Student: How does this starting minibinder sit on its target, a response regulatory domain-containing protein from Methylobacteriaceae?

Target: MTMTGTDGDEARPVVLVLQDEPILAGIMRDFVEEAGCVAVVVRTAQAAVRTLEERTDIRVVFADLDVRGSTTGLKLVAMIRDRWPPIELVLTGALAPDLDAIPARGVFCNKPFRESKVISAIRSFAA

Starting binder: DPFVERLEGMSMEEVREALEAERGNPDLQGAAYLFMQMREMGSIEEGAREAERYLERRRRRRRR

Modelled complex:
């Protein structure tokens, strides 16, 4: 029988941040923390996939589609949807992708990061 | 904030230079970046507010 008498210390939701530019990564971490979540920052799509394979507590991926790596940002999004369907996506980039290419459950935020839109999306998805 | 006040008086090229000059101080670099980006999409005043809120949050969190 599980001990369910408390929520435990309410663990803050974990958001995986994909950003290879250090200044932007700091800004993205700040937005995640202001949303009340814990940021795990990775710099490559490969590291993002590895982190998702190693952890079960990630609820949101906040990813910059412009990050260079072994796969494009949209391919990473498709892979996440295929392999980890419950994870919510907050996506950003300098150029808006074709809206038909954005997954139905994803939110796209143009750069520059509109603080309120990003924080609200993360809060909503992590709730 | 004195740093943000300086940014408000700069050209975009000067802001970019200030961002590079703060290498090693990621909170100030983040503030300059936000100021620069928001100025391009909005106003100097919006950029200053975003940069100041960012610095206040970073100071609070780093002191924990």

Tutor: Mainly through its third and fourth helices. On helix 3, Gln29, Tyr33 and Leu34 cover a hydrophobic patch formed by target Ile23, Leu24 and Ile27, while Gln37, Met38 and Met41 gather around Pro112 in a target loop. Helix 4 offers arginines to the target's acidic Asp30, Glu33, Glu34 and Glu115. All structures and effects of edits here are computed, not measured. Each mutant is compared with the best design so far, the reference.

Student: What does Gln37→Phe do?

Tutor: Predicted affinity falls. The glutamine rests on target Pro112, and the ring also reaches target Leu24, Lys111 and Phe113. Meanwhile, binder Arg58 loses its salt bridge to target Glu33, so broader contact in one place may come at a cost elsewhere.

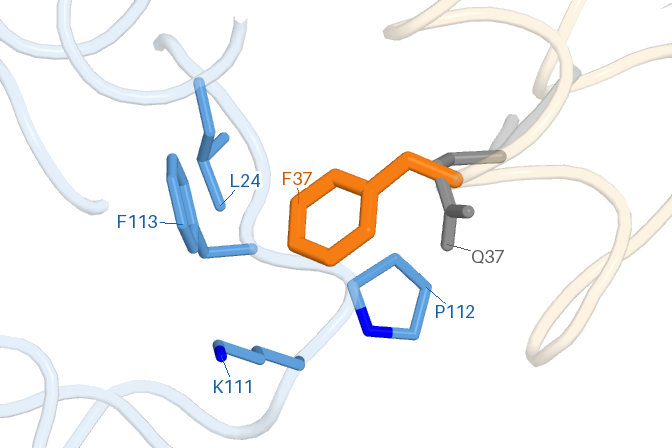
Gln37→Phe, with the old side chain gray, the new one orange, and target Leu24, Lys111, Pro112 and Phe113 blue. In every panel, a dashed line is a polar contact in that particular model; the discussion ignores those that don't recur across predictions.

Student: And Gln37→Phe + Arg53→Leu?

Tutor: This mutant ranks far worse, with no reliable placement on the target. Leucine cannot keep the salt bridge from binder Arg53 to target Glu115, which may add to the cost of the phenylalanine.

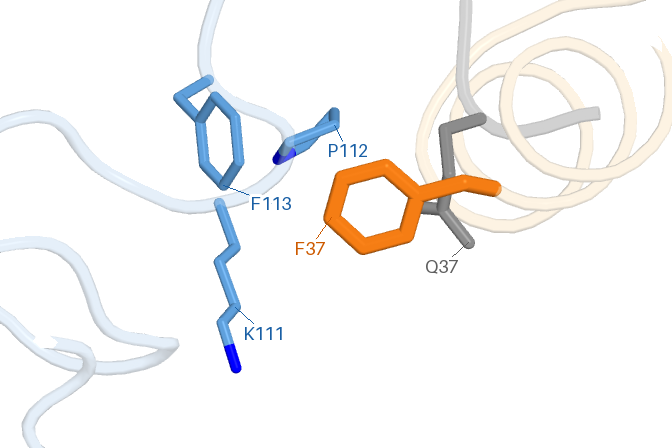
Gln37→Phe beside target Lys111, Pro112 and Phe113.

Student: What about Gln29→Asn + Met38→Phe?

Tutor: It underperforms in silico. Asparagine shortens the side chain lying against target Ile23, and phenylalanine puts a rigid ring where methionine meets target Pro112. The modelled complex is too uncertain to read, and neither edit can be blamed alone.

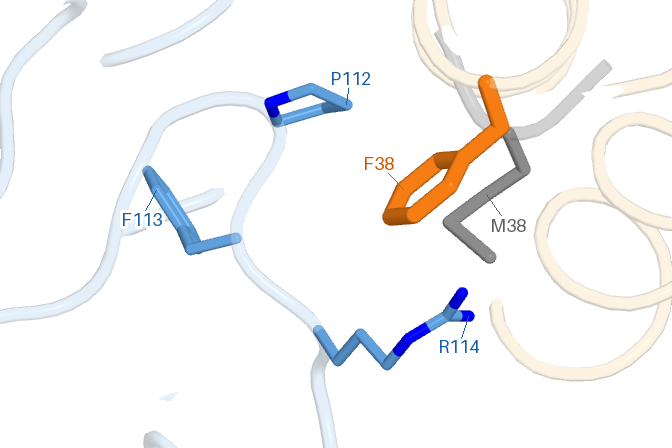
Met38→Phe near target Pro112, Phe113 and Arg114.

Student: How does Asp1→Ser + Met38→Phe + Arg57→Val fare?

Tutor: It ranks better and becomes the reference. Phe38 extends the methionine's contact from target Pro112 to Phe113 and Arg114, plausibly because a flat ring fits this loop well. Val57 gives up salt bridges to target Asp30 and Glu115 but rests against target Glu34 and Glu115. Position 1 has no lasting contact either way.

Nearby, binder Glu50 trades its closeness to target Glu115, a like charge, for a salt bridge with target Arg114. Binder Tyr54 gains a hydrogen bond to target Asp30 and contact with Phe31, though binder Arg53 and Arg58 each lose a bridge. The credit belongs to the edits as a set.

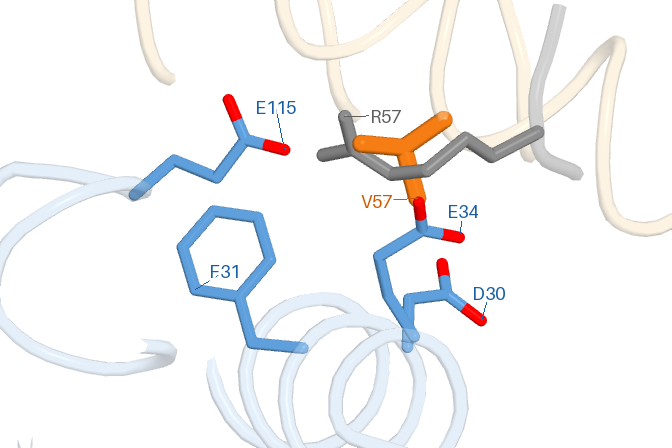
Arg57→Val among target Asp30, Phe31, Glu34 and Glu115.

Student: What happens with Glu46→Gln + Arg58→Ile?

Tutor: Predicted affinity falls sharply, and no trustworthy pose emerges. In the reference, these helix 4 residues pair with target Arg114 and Asp30, respectively. Neutral replacements cannot form those salt bridges, a likely reason for the drop.

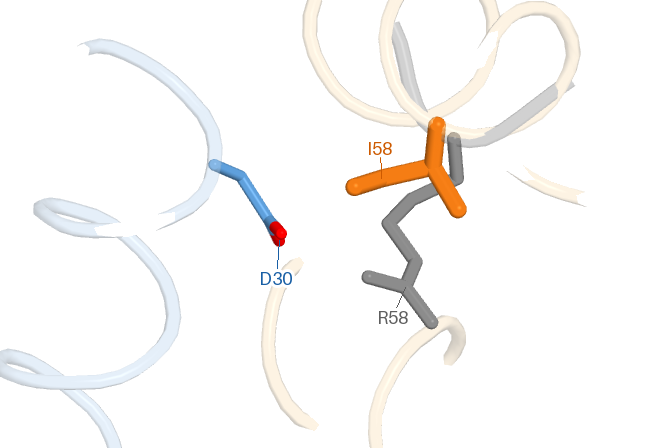
Arg58→Ile by target Asp30, with the mutant laid onto the reference pose.

Student: And Phe38→Arg + Arg53→Ala?

Tutor: That ranks far worse, leaving the binding geometry unresolved. Binder Arg53 only grazes target Glu115, so suspicion falls on position 38, where a positive charge replaces the ring beside target Arg114, itself positive. The paired edits leave that unproven.

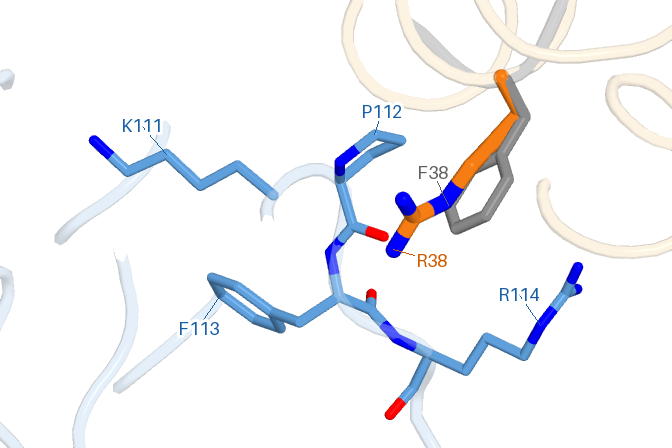
Phe38→Arg by target Lys111, Pro112, Phe113 and Arg114, with the mutant laid onto the reference pose.

Student: What comes of Val57→Lys + Arg61→Leu?

Tutor: Predicted affinity is essentially unchanged, so the reference stays. Lys57 adds a salt bridge to target Glu115 and contact with Asp30 and Phe31. Leu61 lies against target Asp30 and Glu33 but forfeits the arginine's bridge to the latter. Binder Phe38 and Tyr54 also lose touch with target Phe113 and Phe31, respectively. Gains and losses seem to cancel.

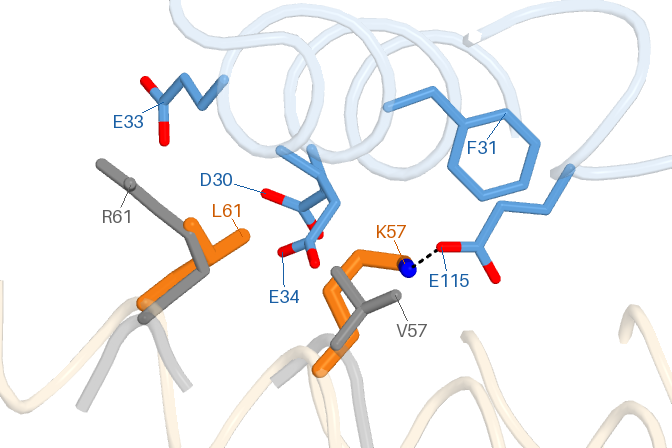
Val57→Lys + Arg61→Leu with target Asp30, Phe31, Glu33, Glu34 and Glu115.

Student: How about Tyr33→Asn + Arg60→Pro?

Tutor: The mutant ranks worse and sits differently. Tyr33 spans target Ile23, Leu24 and Ile27, whereas the small, polar asparagine keeps only Leu24. Pro60 loses the arginine's salt bridges to target Glu34 and Glu115 and, lacking a backbone NH, may disturb helix 4.

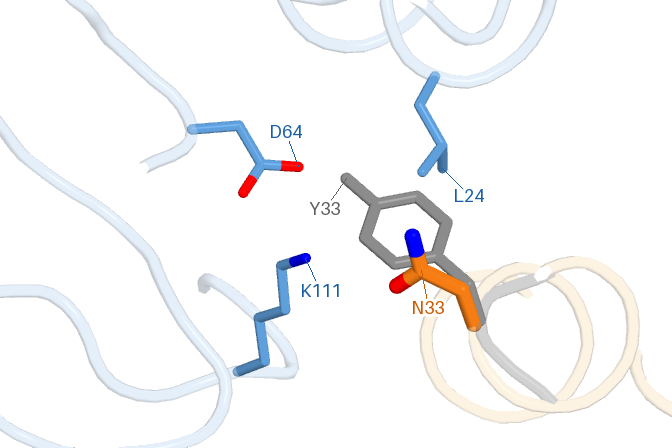
Tyr33→Asn near target Leu24, Asp64 and Lys111, with the old binder laid onto the new pose.

Student: What does Arg53→Leu + Val57→Ala give?

Tutor: Predicted affinity rises, and both edits carry forward. Leu53 only brushes target Glu115, as the arginine does in the outgoing reference, so there is no salt bridge to lose this time. Ala57 keeps contact with target Glu34 and drops Glu115. The contacts don't explain the gain, though alanine generally suits a helix better than valine.

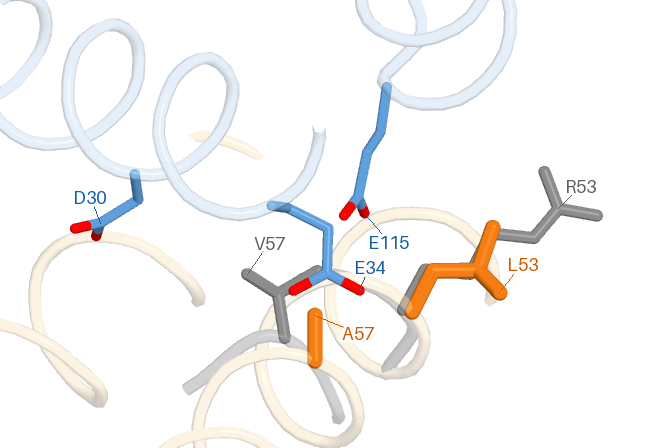
Arg53→Leu + Val57→Ala facing target Asp30, Glu34 and Glu115.

Student: How does Gln37→Phe do on this reference?

Tutor: It underperforms in silico. The ring adds target Lys111 and Phe113 to the glutamine's contact with target Pro112. Touching more of the loop need not mean fitting it better.

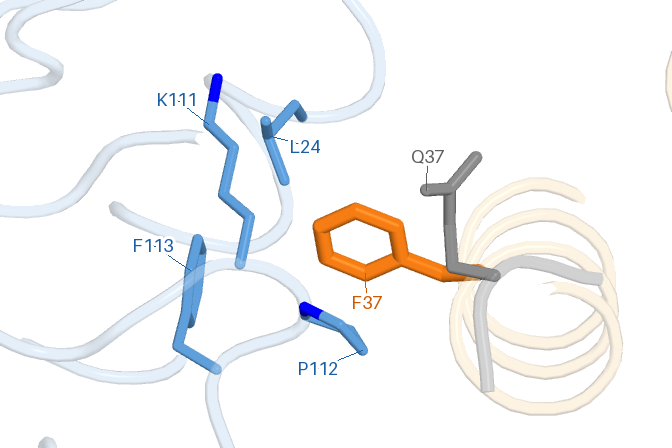
Gln37→Phe with target Leu24, Lys111, Pro112 and Phe113.

Student: And Phe38→Tyr + Met41→Arg + Leu53→Ala?

Tutor: Predicted affinity falls steeply, and the binder's placement is uncertain. Phe38 and Met41 both lean on target Pro112, so the edits bring a hydroxyl and a positive charge to a nonpolar contact flanked by target Lys111 and Arg114. That may matter more than trimming Leu53, which hardly meets the target.

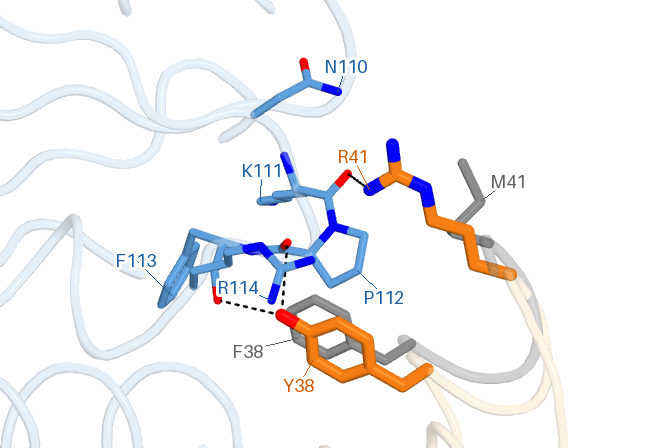
Phe38→Tyr + Met41→Arg along the target loop from Asn110 to Arg114.

Student: What about Leu19→Ile?

Tutor: It outperforms the reference in silico and replaces it. On helix 2, leucine rests against target Ile23, while isoleucine only skims it. Less contact doesn't account for the improvement; perhaps the different branching fits better within the binder.

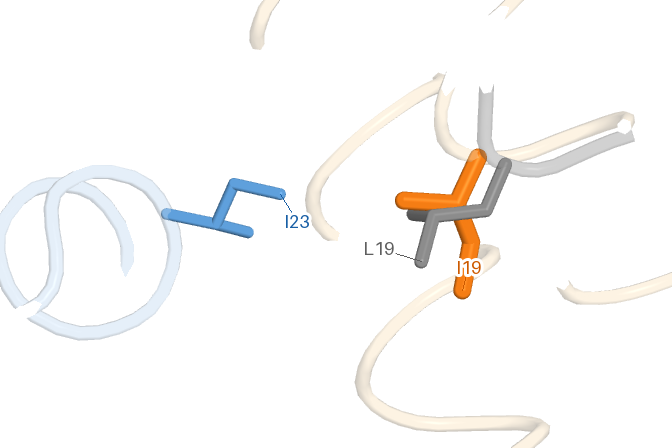
Leu19→Ile beside target Ile23.

Student: What follows from Ile19→Trp + Leu34→Met?

Tutor: The design ranks far worse, without a dependable pose. Tryptophan may be too bulky for position 19, and flexible methionine may cover target Ile27 less snugly than Leu34. Either could be responsible.

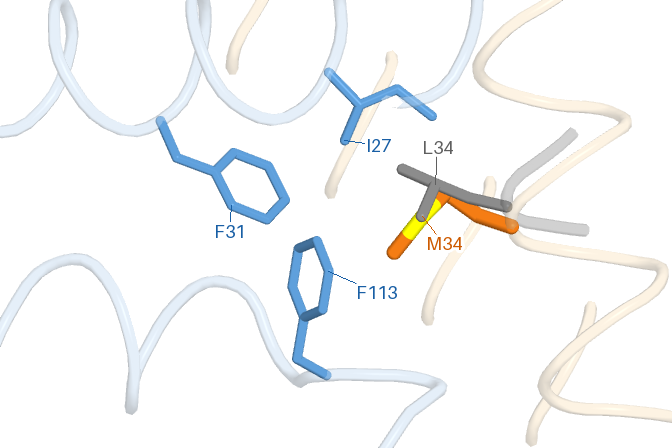
Leu34→Met near target Ile27, Phe31 and Phe113.

Student: And Tyr33→Val + Glu50→Ala?

Tutor: It underperforms badly in silico, and the binder shifts. Val33 meets target Glu21, Ile23 and Leu24 but misses Ile27, which the tyrosine covers. Ala50 loses the salt bridge to target Arg114 and merely grazes Pro112. Both helices seem to give up a useful hold.

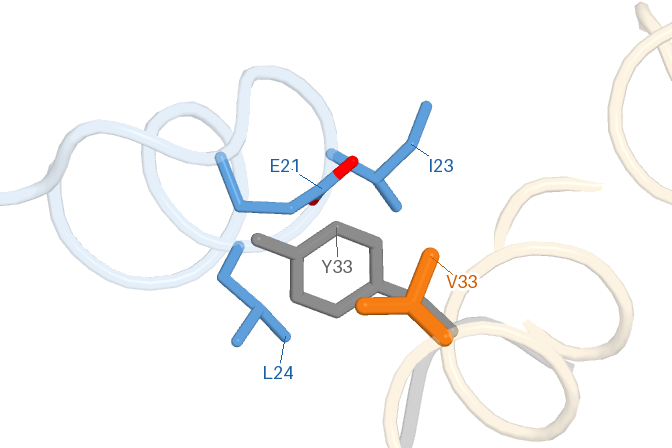
Tyr33→Val by target Glu21, Ile23 and Leu24, with the old binder laid onto the new pose.

Student: With Ile19 in place, what does Gln37→Phe do?

Tutor: Once again it ranks worse, although the ring spreads from target Pro112 to Leu24, Lys111 and Phe113. The same result on three backgrounds suggests that this site prefers the slimmer, polar glutamine, for reasons the contacts leave unclear.

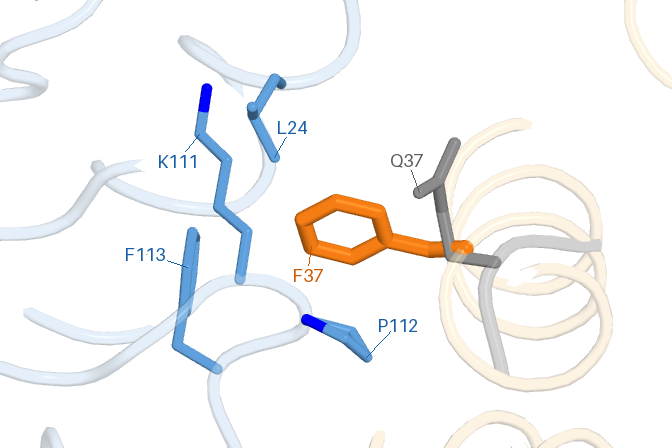
Gln37→Phe against target Leu24, Lys111, Pro112 and Phe113.

Student: How does Arg39→Gln + Met41→Gln compare?

Tutor: Predicted affinity rises, making this the reference. Position 39 has no stable contact before or after, and Gln41 rests on target Pro112 as methionine does. The differences lie elsewhere: binder Tyr33 reaches target Glu21, and binder Glu50 exchanges its bridge to target Arg114 for a hydrogen bond to the backbone of target Glu115, despite their like charges. The benefit may be indirect and cannot be assigned to one edit.

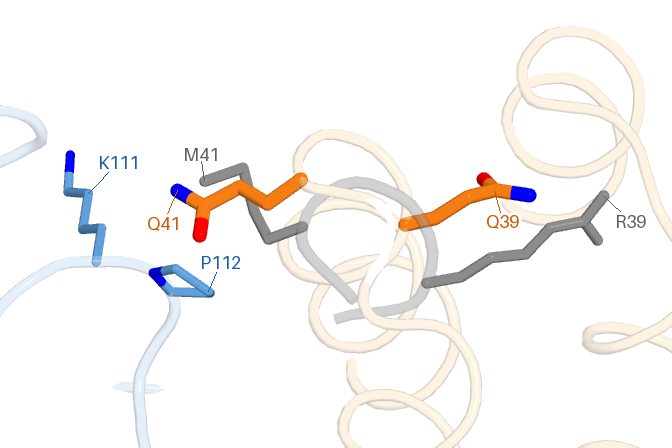
Arg39→Gln + Met41→Gln with target Lys111 and Pro112.

Student: What is the effect of Glu50→Ile?

Tutor: Predicted affinity falls a long way. Glutamate lies against target Arg114 and bonds to the Glu115 backbone; isoleucine's side chain cannot hydrogen-bond and scarcely reaches target Phe113 and Arg114. Binder Tyr54 also loses its backbone hydrogen bond with target Glu115, and Ala57 its contact with target Glu34. This polar network apparently outweighs any relief from charge repulsion.

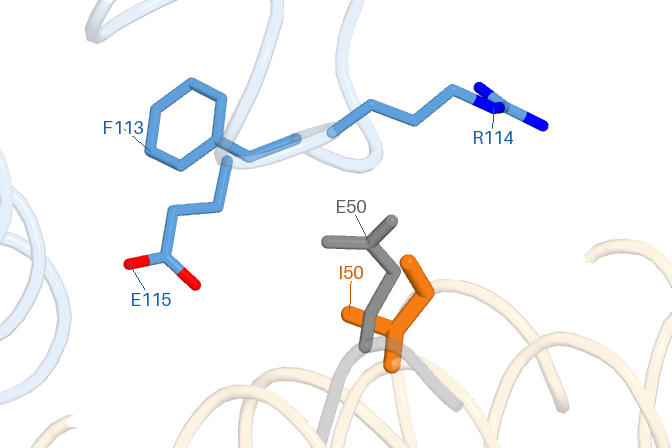
Glu50→Ile beside target Phe113, Arg114 and Glu115.

Student: And Phe38→Met + Glu46→Asp + Arg58→Phe?

Tutor: This mutant ranks far worse. Met38 keeps target Pro112 and Arg114 but loses Phe113. Asp46 retains the negative charge yet seems too short to keep the salt bridge to target Arg114. Phe58 still touches target Asp30, without the arginine's bridges to target Asp30 and Glu33. Each loss could contribute.

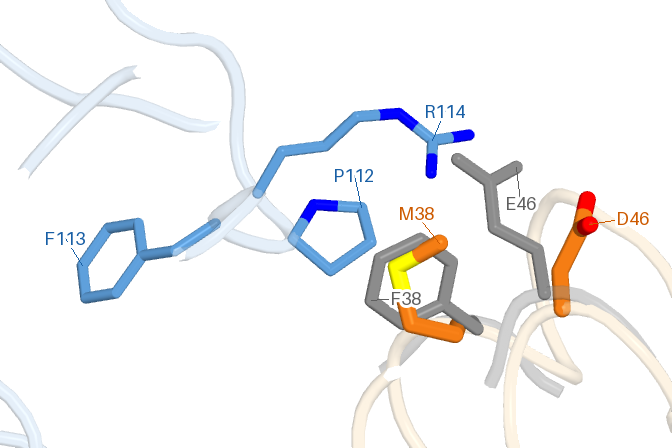
Phe38→Met + Glu46→Asp near target Pro112, Phe113 and Arg114.

Student: Which design is best overall?

Tutor: The reference carrying Asp1→Ser + Leu19→Ile + Met38→Phe + Arg39→Gln + Met41→Gln + Arg53→Leu + Arg57→Ala. It ranks far better than the start, with a confidently predicted interface.

Final binder: SPFVERLEGMSMEEVREAIEAERGNPDLQGAAYLFMQFQEQGSIEEGAREAELYLEARRRRRRR

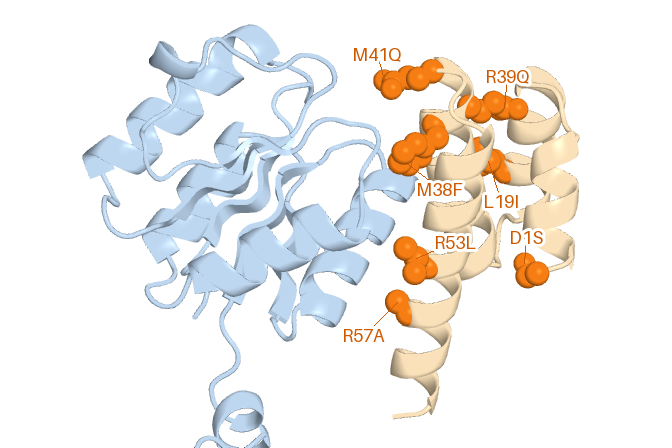
The final complex, with the target pale blue, the binder pale orange and side chains that differ from the start as orange spheres.

Student: So what does this target want from a binder?

Tutor: The predictions favor hydrophobic coverage from helix 3: Tyr33 and Leu34 on the patch around target Ile27, and Phe38 along target Pro112 to Arg114, flanked by glutamines at 37 and 41. On helix 4, they favor polar groups with enough reach: Glu46 for target Arg114, Glu50 for the target Glu115 backbone, Tyr54 for target Asp30, and Arg58 for target Asp30 and Glu33. Binder positions 53 and 57 can do without charge, and 19 prefers isoleucine to leucine.

The clearest things to avoid are phenylalanine at 37 and isoleucine at 50, each tested alone. Combined edits also argue, less directly, against shrinking Tyr33, replacing Phe38, putting arginine beside the target's basic loop, or removing the salt bridges of binder Glu46 and Arg58.